Q: The target is an MpsC domain-containing protein of the Na+-translocating membrane potential-generating system, from Bacillota: MQSVMEKKICDEFIKFQKNLVGRGPECTRVMICRDMVIIRSSGVLTKEEKHVCGTPKGRSLVKQLRLELRDTYINQIESLIKSITFCKVNSSHGDISIRTGEHIEVFILDQDLEKRLQTGGMSQR

The starting binder is this nanobody: QLQLVESGGGLVQAGGSMRLSCAASRNIKDFVVGWHRQAPGKQRELVAKILDEMTMYADSVKGRFTISRDNTKNTVYLQMNSLKVEDTAVYYCAAKELTSGDNYWGQGTQVTVSS

Predicted starting complex, target first:
């Protein structure tokens, strides 16, 4: 079931974020669309980061920090997506909006997962 | 720490059936559990895996093998039907924890299919 898998991805992503940075995002939504898994989060900046973002230089520093942070964990998230979807992750693409504290991550899979789930690819028999 | 114990292997005639069991020492809800096999002189290969209601099979076993689980017993099964001589291998139960990615393996059980 697509909605069940989206929920499992969401729950595991939130758990991973809490383990990584000590807190989870305020809101996370997951969508499976064709060969993609799309994760959108809000409220991802810390209080300290928000204070630093009061200047253009501060925003640039926070953006750079978040990009470097992503490089440290992205392989682990790709492994999580593979484990839940039973698909190989061909690539991942993500960015954070420092202005809004919103994050998007898109995982490109090796198959049309949406179609697989609609045509009974979740079948147990 | 997770311990996995396989059982059910042995000798069977080609065309026959056999069921393997993998008993886990604790709840496996948050694990991808599967069966791998290694034939003499070959690399270990995935046979089947299960997470929740989702299953996946190697092409060589589709339609003949069925993976299932009983959450009340923390046990995963591999029902093997229409067995062929090429199914002869040591079968290993493996589990991967979703969040940590940690892998756990059983000791393996021999399956021998005679013609």
């Amino acid at each position: 079931m697509q909605s069940v898998m989206e929920k499992k991805i969401c729950d595991e992503f939130i758990k991973f974020q809490k383990n990584l940075v000590g807190r989870g995002p305020e809101c996370t939504r997951v969508m499976i669309c064709r060969d993609m898994v799309i994760i959108r989060s809000s409220g991802v900046l810390t209080k300290e980061e928000k204070h630093v973002c009061g200047t253009p230089k501060g925003r640039s520093l926070v953006k750079q920090l978040r990009l470097e942070l992503r490089d440290t964990y992205i392989n682990q998230i790709e492994s999580l997506i593979k484990s839940i979807t039973f698909c190989k992750v061909n690539s991942s693409h993500g960015d954070i909006s420092i202005r809004t504290g919103e994050h998007i991550e898109v995982f490109i899979l090796d198959q049309d997962l949406e179609k697989r789930l609609q045509t009974g690819g979740m079948s147990q028999r | 720490q997770l311990q996995l114990v396989e059982s059910g292997g042995g000798l069977v005639q080609a065309g026959g059936s056999m069921r393997l069991s993998c008993a886990a020492s604790r709840n496996i809800k948050d694990f991808v559990v599967g069966w791998h096999r290694q034939a003499p002189g070959k690399q270990r290969e995935l046979v089947a895996k299960i997470l929740d209601e989702m299953t996946m099979y190697a092409d060589s076993v589709k339609g003949r093998f069925t993976i299932s689980r009983d959450n009340t017993k923390n046990t995963v099964y591999l029902q093997m039907n229409s067995l062929k001589v090429e199914d002869t291998a040591v079968y290993y139960c493996a589990a991967k924890e979703l969040t940590s990615g940690d892998n756990y393996w059983g000791q393996g059980t021999q399956v021998t299919v005679s013609s």

Where do they meet?

A: The nanobody's CDR loops cover helical target residues, including Lys8, Glu12, Ser83 and Ile84, and reach Phe86 in a target loop. Numbering is sequential along each chain, with no antibody scheme. All structures and outcomes here are computed predictions, not measurements.

Q: The first mutant has L51I and E53Q, in CDR2. Leu51 rests against target Ile84 and Phe86, while Glu53 grazes target Met122. What happens?

A: Predicted affinity decreases sharply, and no reliable binding pose emerges. Isoleucine's branch near the backbone may fit poorly, but the substitutions' effects cannot be separated.

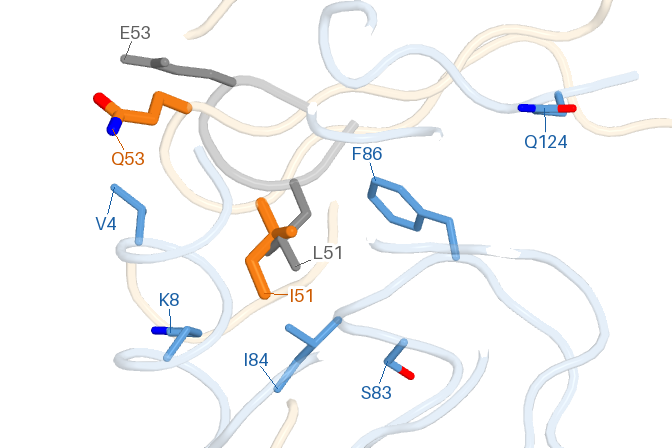
L51I and E53Q near target Val4, Ile84 and Phe86, with old side chains gray, new ones orange and target residues blue. These views use one predicted model apiece and draw its polar contacts as dashes; some don't hold up in repeat predictions, and the text doesn't count them.

Q: What about L51P with T55S, also in CDR2? Thr55 only brushes target Phe86, Ser123 and Gln124.

A: Computed binding goes far down, leaving the pose uncertain. Proline could bend the loop and sacrifice leucine's hydrophobic packing, though T55S may contribute.

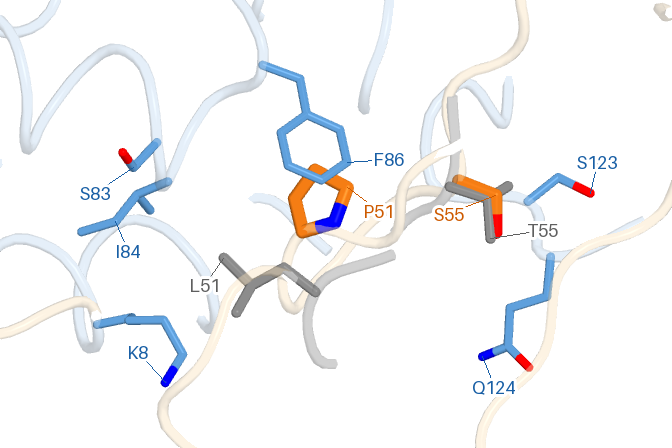
L51P and T55S laid onto the earlier pose, near target Ile84, Phe86 and Ser123.

Q: In CDR3, Leu98 lies against target Glu12, Ser83 and Ile84. How does L98T fare?

A: It is predicted to be very harmful, and its contacts cannot be assigned. Threonine is probably too short and polar to replace leucine against these helices.

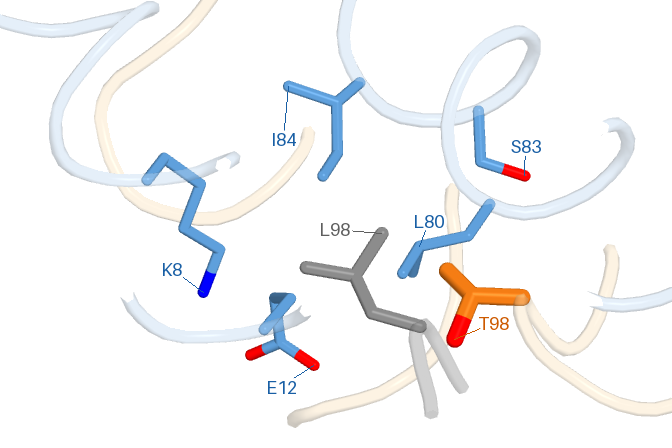
L98T beside target Glu12, Ser83 and Ile84.

Q: And L98Q, facing those same residues?

A: This is predicted to destabilize the complex greatly, again without a dependable pose. Glutamine has ample length, so leucine's shape and hydrophobicity seem to matter.

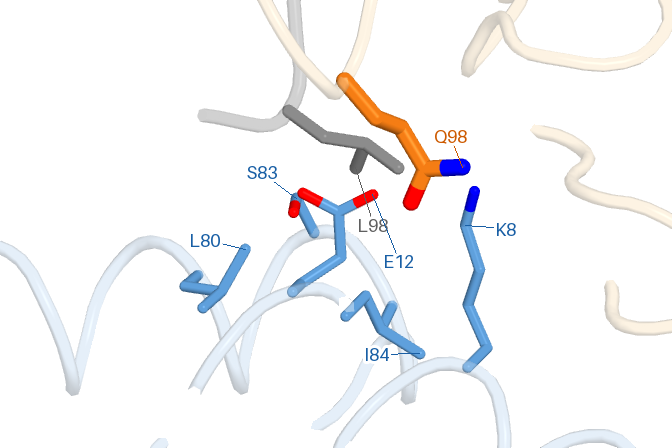
L98Q beside target Glu12, Leu80 and Ile84.

Q: Next come M54L and T99L. In CDR2, Met54 touches target Met5, Thr85 and Phe86. In CDR3, Thr99 hydrogen-bonds to target Glu12 and touches Lys15. What follows?

A: Predicted affinity increases, and this mutant replaces the start as the baseline for further substitutions. Leu54 sits among target Met1, Met5, Phe86 and Met122, while Leu99 meets target Phe16. Nearby packing shifts: binder Leu51 gains target Lys8, for example, but loses Phe86. Both new leucines plausibly suit their hydrophobic partners, though neither can take sole credit.

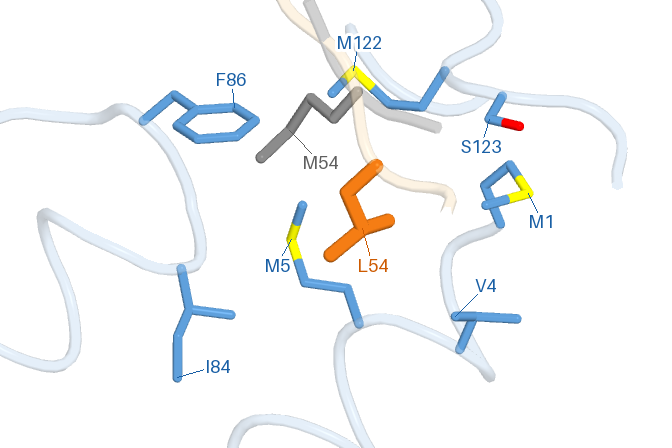
M54L among target Met1, Met5, Phe86 and Met122.

Q: With binder Leu99 now against target Phe16, what does L99F do?

A: Computed binding goes down, so leucine stays. Phenylalanine also touches Phe16, and the contacts do not explain the loss.

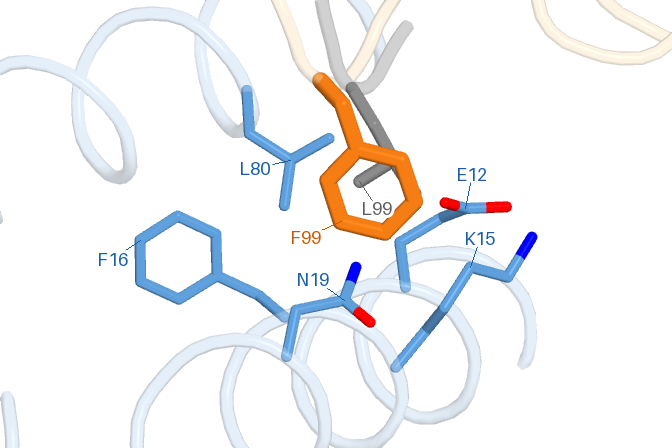
L99F near target Lys15, Phe16 and Leu80.

Q: Phe31 in CDR1 has no consistent contact with the target. What about F31Y?

A: It is predicted to be harmless, but brings no gain and is not kept. Tyrosine finds no steady partner either, so its hydroxyl presumably adds little.

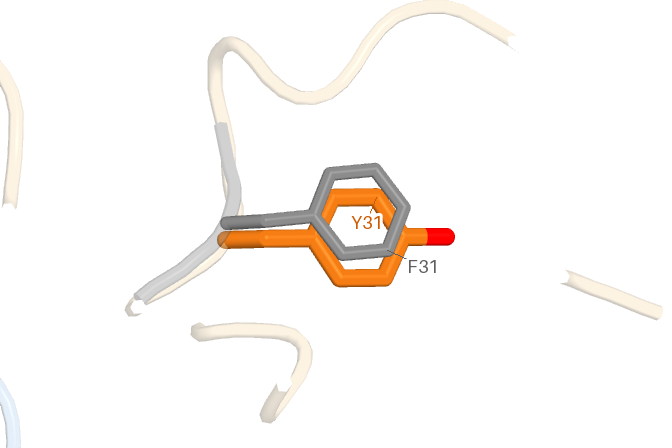
F31Y, with no target residue close enough to show.

Q: Another mutant pairs E53N in CDR2 with K96Y in CDR3. Glu53 now touches target Val4, and Lys96 hydrogen-bonds to target Ser79. How does it compare?

A: The pair is predicted to be harmful. Asn53 merely skims target Met1, and Tyr96 leans on target Ser83 without the hydrogen bond. Either lost interaction could be responsible.

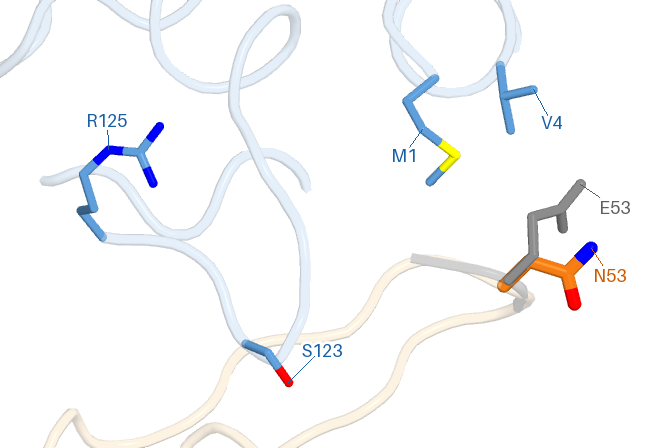
E53N near target Met1 and Val4.

Q: What does L54K do, where the binder's leucine meets target Met1, Met5, Phe86 and Met122?

A: Predicted affinity decreases steeply, and the binder has no clear placement. Burying a charge among these nonpolar side chains is probably costly, since lysine must shed water with little in return.

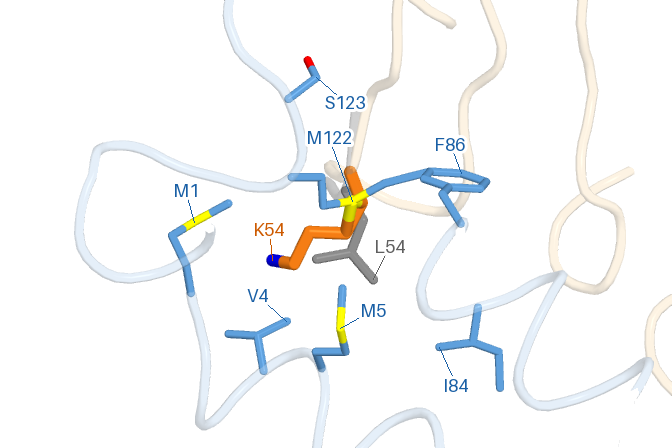
L54K among target Met1, Met5, Phe86 and Met122.

Q: Val32 in CDR1 sits against target Ser83. And V32Y?

A: It is predicted to be strongly destabilizing, with no trustworthy pose. The ring may simply be too large for the space valine occupies.

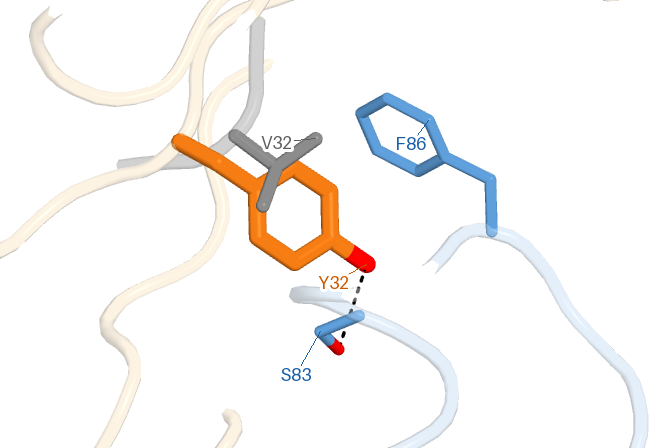
V32Y beside target Ser83 and Phe86.

Q: How about D52Y with L98I? Asp52 in CDR2 forms a salt bridge with target Lys8, and binder Leu98 now touches target Glu12 and Leu80.

A: Computed binding drops a long way, and the new contacts are uncertain. Tyrosine cannot supply the salt bridge's negative charge, and isoleucine changes the packing shape. Either or both may matter.

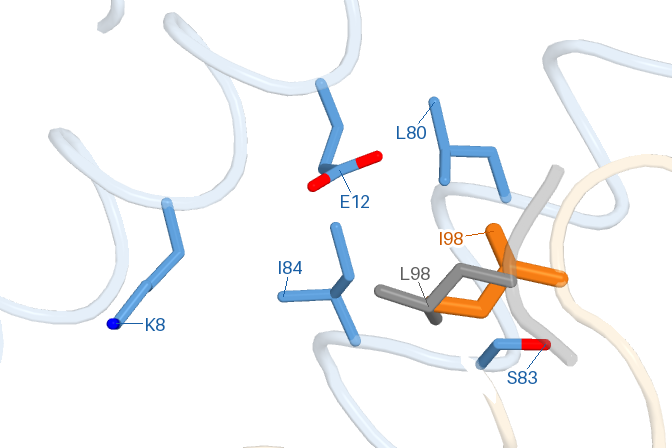
L98I near target Lys8, Glu12 and Leu80.

Q: Lys49 in CDR2 lies against target Phe86. What comes of K49S?

A: Predicted affinity is about the same, and the baseline stands. Serine still touches Phe86, and binder Met56 gains contact with target Arg116. Lysine's length and charge appear dispensable.

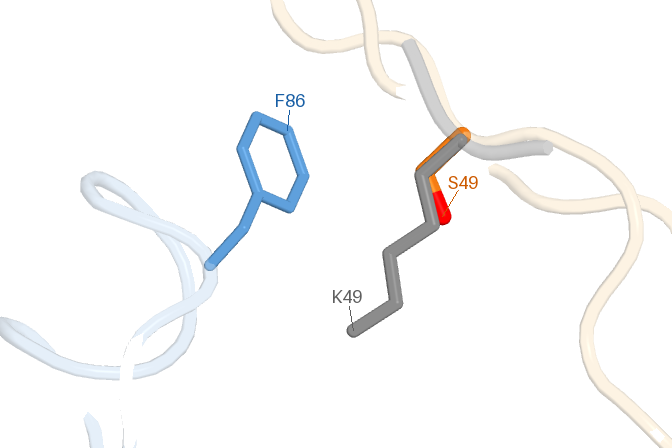
K49S beside target Phe86.

Q: Met56 in CDR2 also touches target Phe86. Does M56I change anything?

A: Computed binding holds roughly level, so methionine stays. Isoleucine meets target Phe86 and Gln124, suggesting that another hydrophobic side chain can do the job.

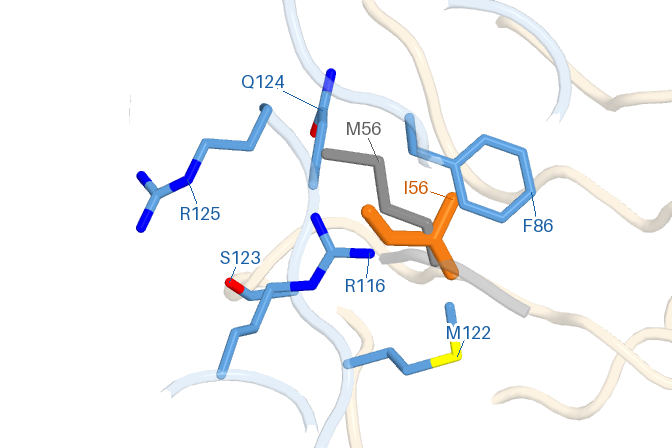
M56I near target Phe86, Arg116 and Gln124.

Q: Suppose V32T accompanies L98I, changing the valine at target Ser83 and the leucine at target Glu12 and Leu80?

A: Together they are predicted to destabilize the complex. Thr32 hydrogen-bonds to the backbone of target Ser83 and touches Phe86, while Ile98 meets target Glu12 and Ser83 but misses Leu80. Binder Lys96 loses its bond to target Ser79 and sits near the similarly charged target Lys82. These costs may outweigh the new bond, though neither substitution is isolated.

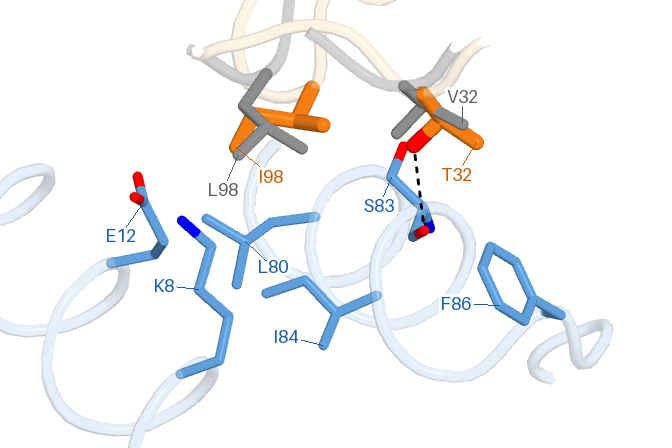
L98I and V32T near target Glu12, Leu80, Ser83 and Phe86.

Q: What about V32Y with L54V, altering the binder's contacts with target Ser83 and the patch around target Met5?

A: Predicted affinity decreases greatly, with no settled pose. V32Y alone already has a large effect, so this says little about valine at position 54.

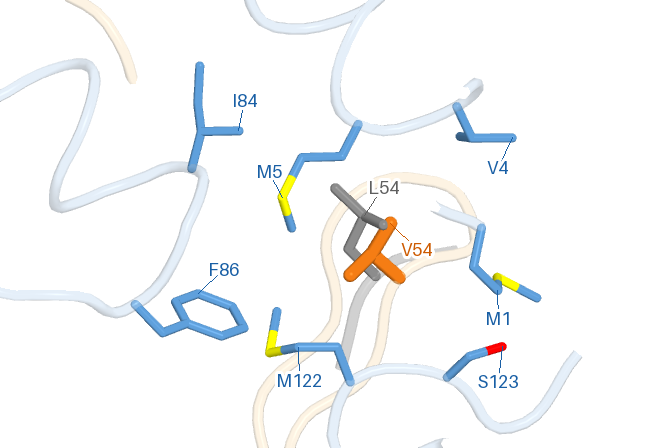
L54V among target Met1, Met5 and Phe86.

Q: Binder Thr55 makes only glancing contact with target Phe86 and Met122. How does T55W do?

A: It is predicted to be neutral and is not carried forward. Tryptophan reaches target Met1, Gly121 and Met122, but this extra packing near the chain ends may be too loose to help.

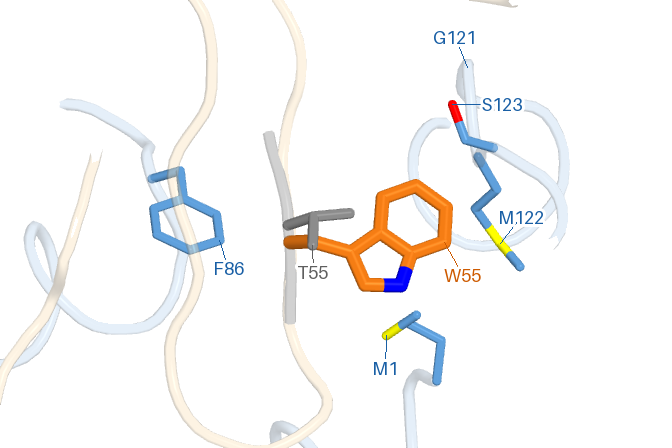
T55W near target Met1, Gly121 and Met122.

Q: Gly101 in CDR3 has no steady partner on the target. What happens with G101D?

A: Computed binding goes up, making this the new baseline. Asp101 hydrogen-bonds to target Ser79 and forms a salt bridge with target Lys82. Binder Lys96 switches its hydrogen bond from Ser79 to target Ser83, and binder Leu98 gains backbone hydrogen bonds with target Leu80 and Ser83. The carboxylate likely anchors the loop along the helix.

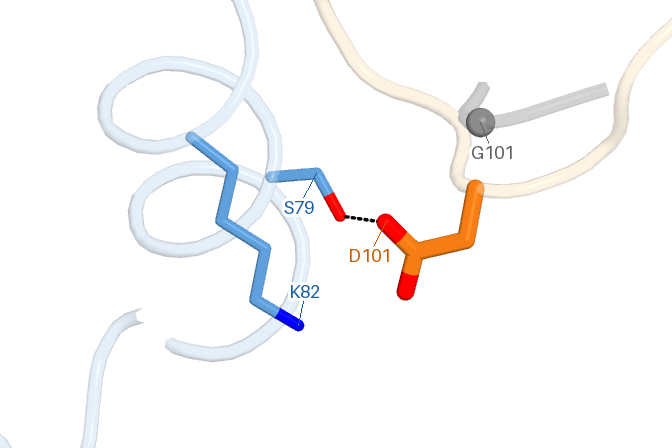
G101D beside target Ser79 and Lys82, with the old binder laid onto the new pose.

Q: In this baseline, binder Met56 touches target Phe86 and Met122. And M56E?

A: Predicted affinity decreases. Glutamate keeps Phe86 but loses Met122, and binder Leu54 loses contact with target Val4, although binder Lys96 and Leu98 gain hydrogen bonds to target Ser79. A charge probably suits this nonpolar surface less well than methionine or isoleucine does.

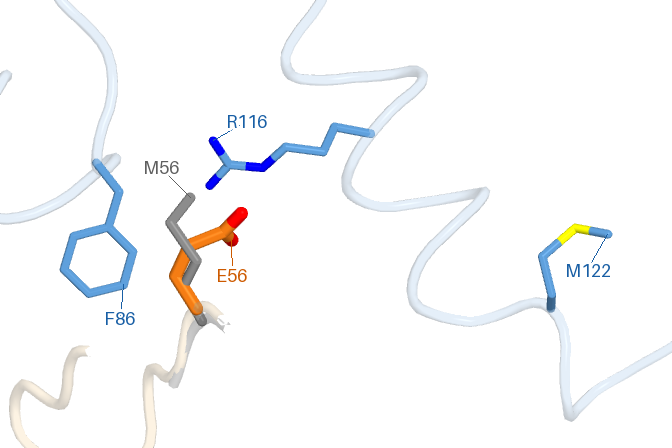
M56E near target Phe86, Arg116 and Met122.

Q: Binder Leu99 now touches target Phe16, Gln76 and Leu80. What does L99F do in this setting?

A: Here it is predicted to be helpful, and it is kept. The ring retains those partners and adds target Glu12, though binder Leu51 stops packing against target Lys8, and Leu98 against target Ser83. Only G101D distinguishes this mutant from the earlier L99F, so Asp101 plausibly holds the loop where the larger ring fits.

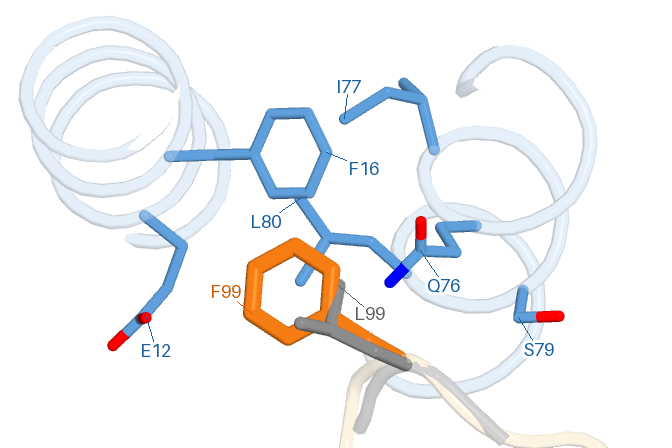
L99F among target Glu12, Phe16, Gln76 and Leu80.

Q: Which design is best overall?

A: The one with M54L, G101D and T99F, reached by way of Leu99. Its predicted binding is far better than the starting nanobody's, and its interface is modelled with confidence. Its sequence is: QLQLVESGGGLVQAGGSMRLSCAASRNIKDFVVGWHRQAPGKQRELVAKILDELTMYADSVKGRFTISRDNTKNTVYLQMNSLKVEDTAVYYCAAKELFSDDNYWGQGTQVTVSS

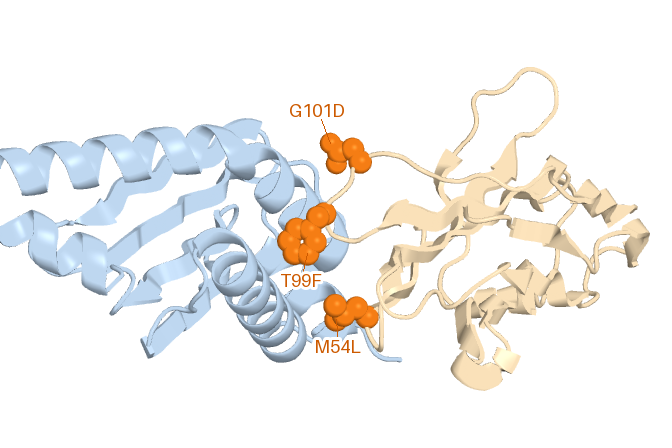
The final complex, with the target pale blue, the binder pale orange and side chains that differ from the start as orange spheres.

Q: So what does this target want from a binder?

A: The predictions favor hydrophobic packing from both CDR2 and CDR3, flanked by polar anchors. In CDR2, that means leucine at 54 against target Met1, Met5 and Phe86, and a nonpolar residue at 56. Leu51 against target Ile84 and Asp52 opposite target Lys8 look worth keeping, though that evidence comes from paired substitutions. In CDR1, compact Val32 suits target Ser83.

In CDR3, they favor Leu98 against target Glu12 and Leu80, Asp101 facing target Ser79 and Lys82, and probably Lys96 as a hydrogen-bond donor. Phenylalanine at 99, against target Phe16, is preferred only with Asp101 present.

The substitutions at binder positions 31 and 49, and tryptophan at 55, make little predicted difference. The predictions argue against lysine at 54, glutamate at 56, a polar side chain at 98 and a bulky ring at 32.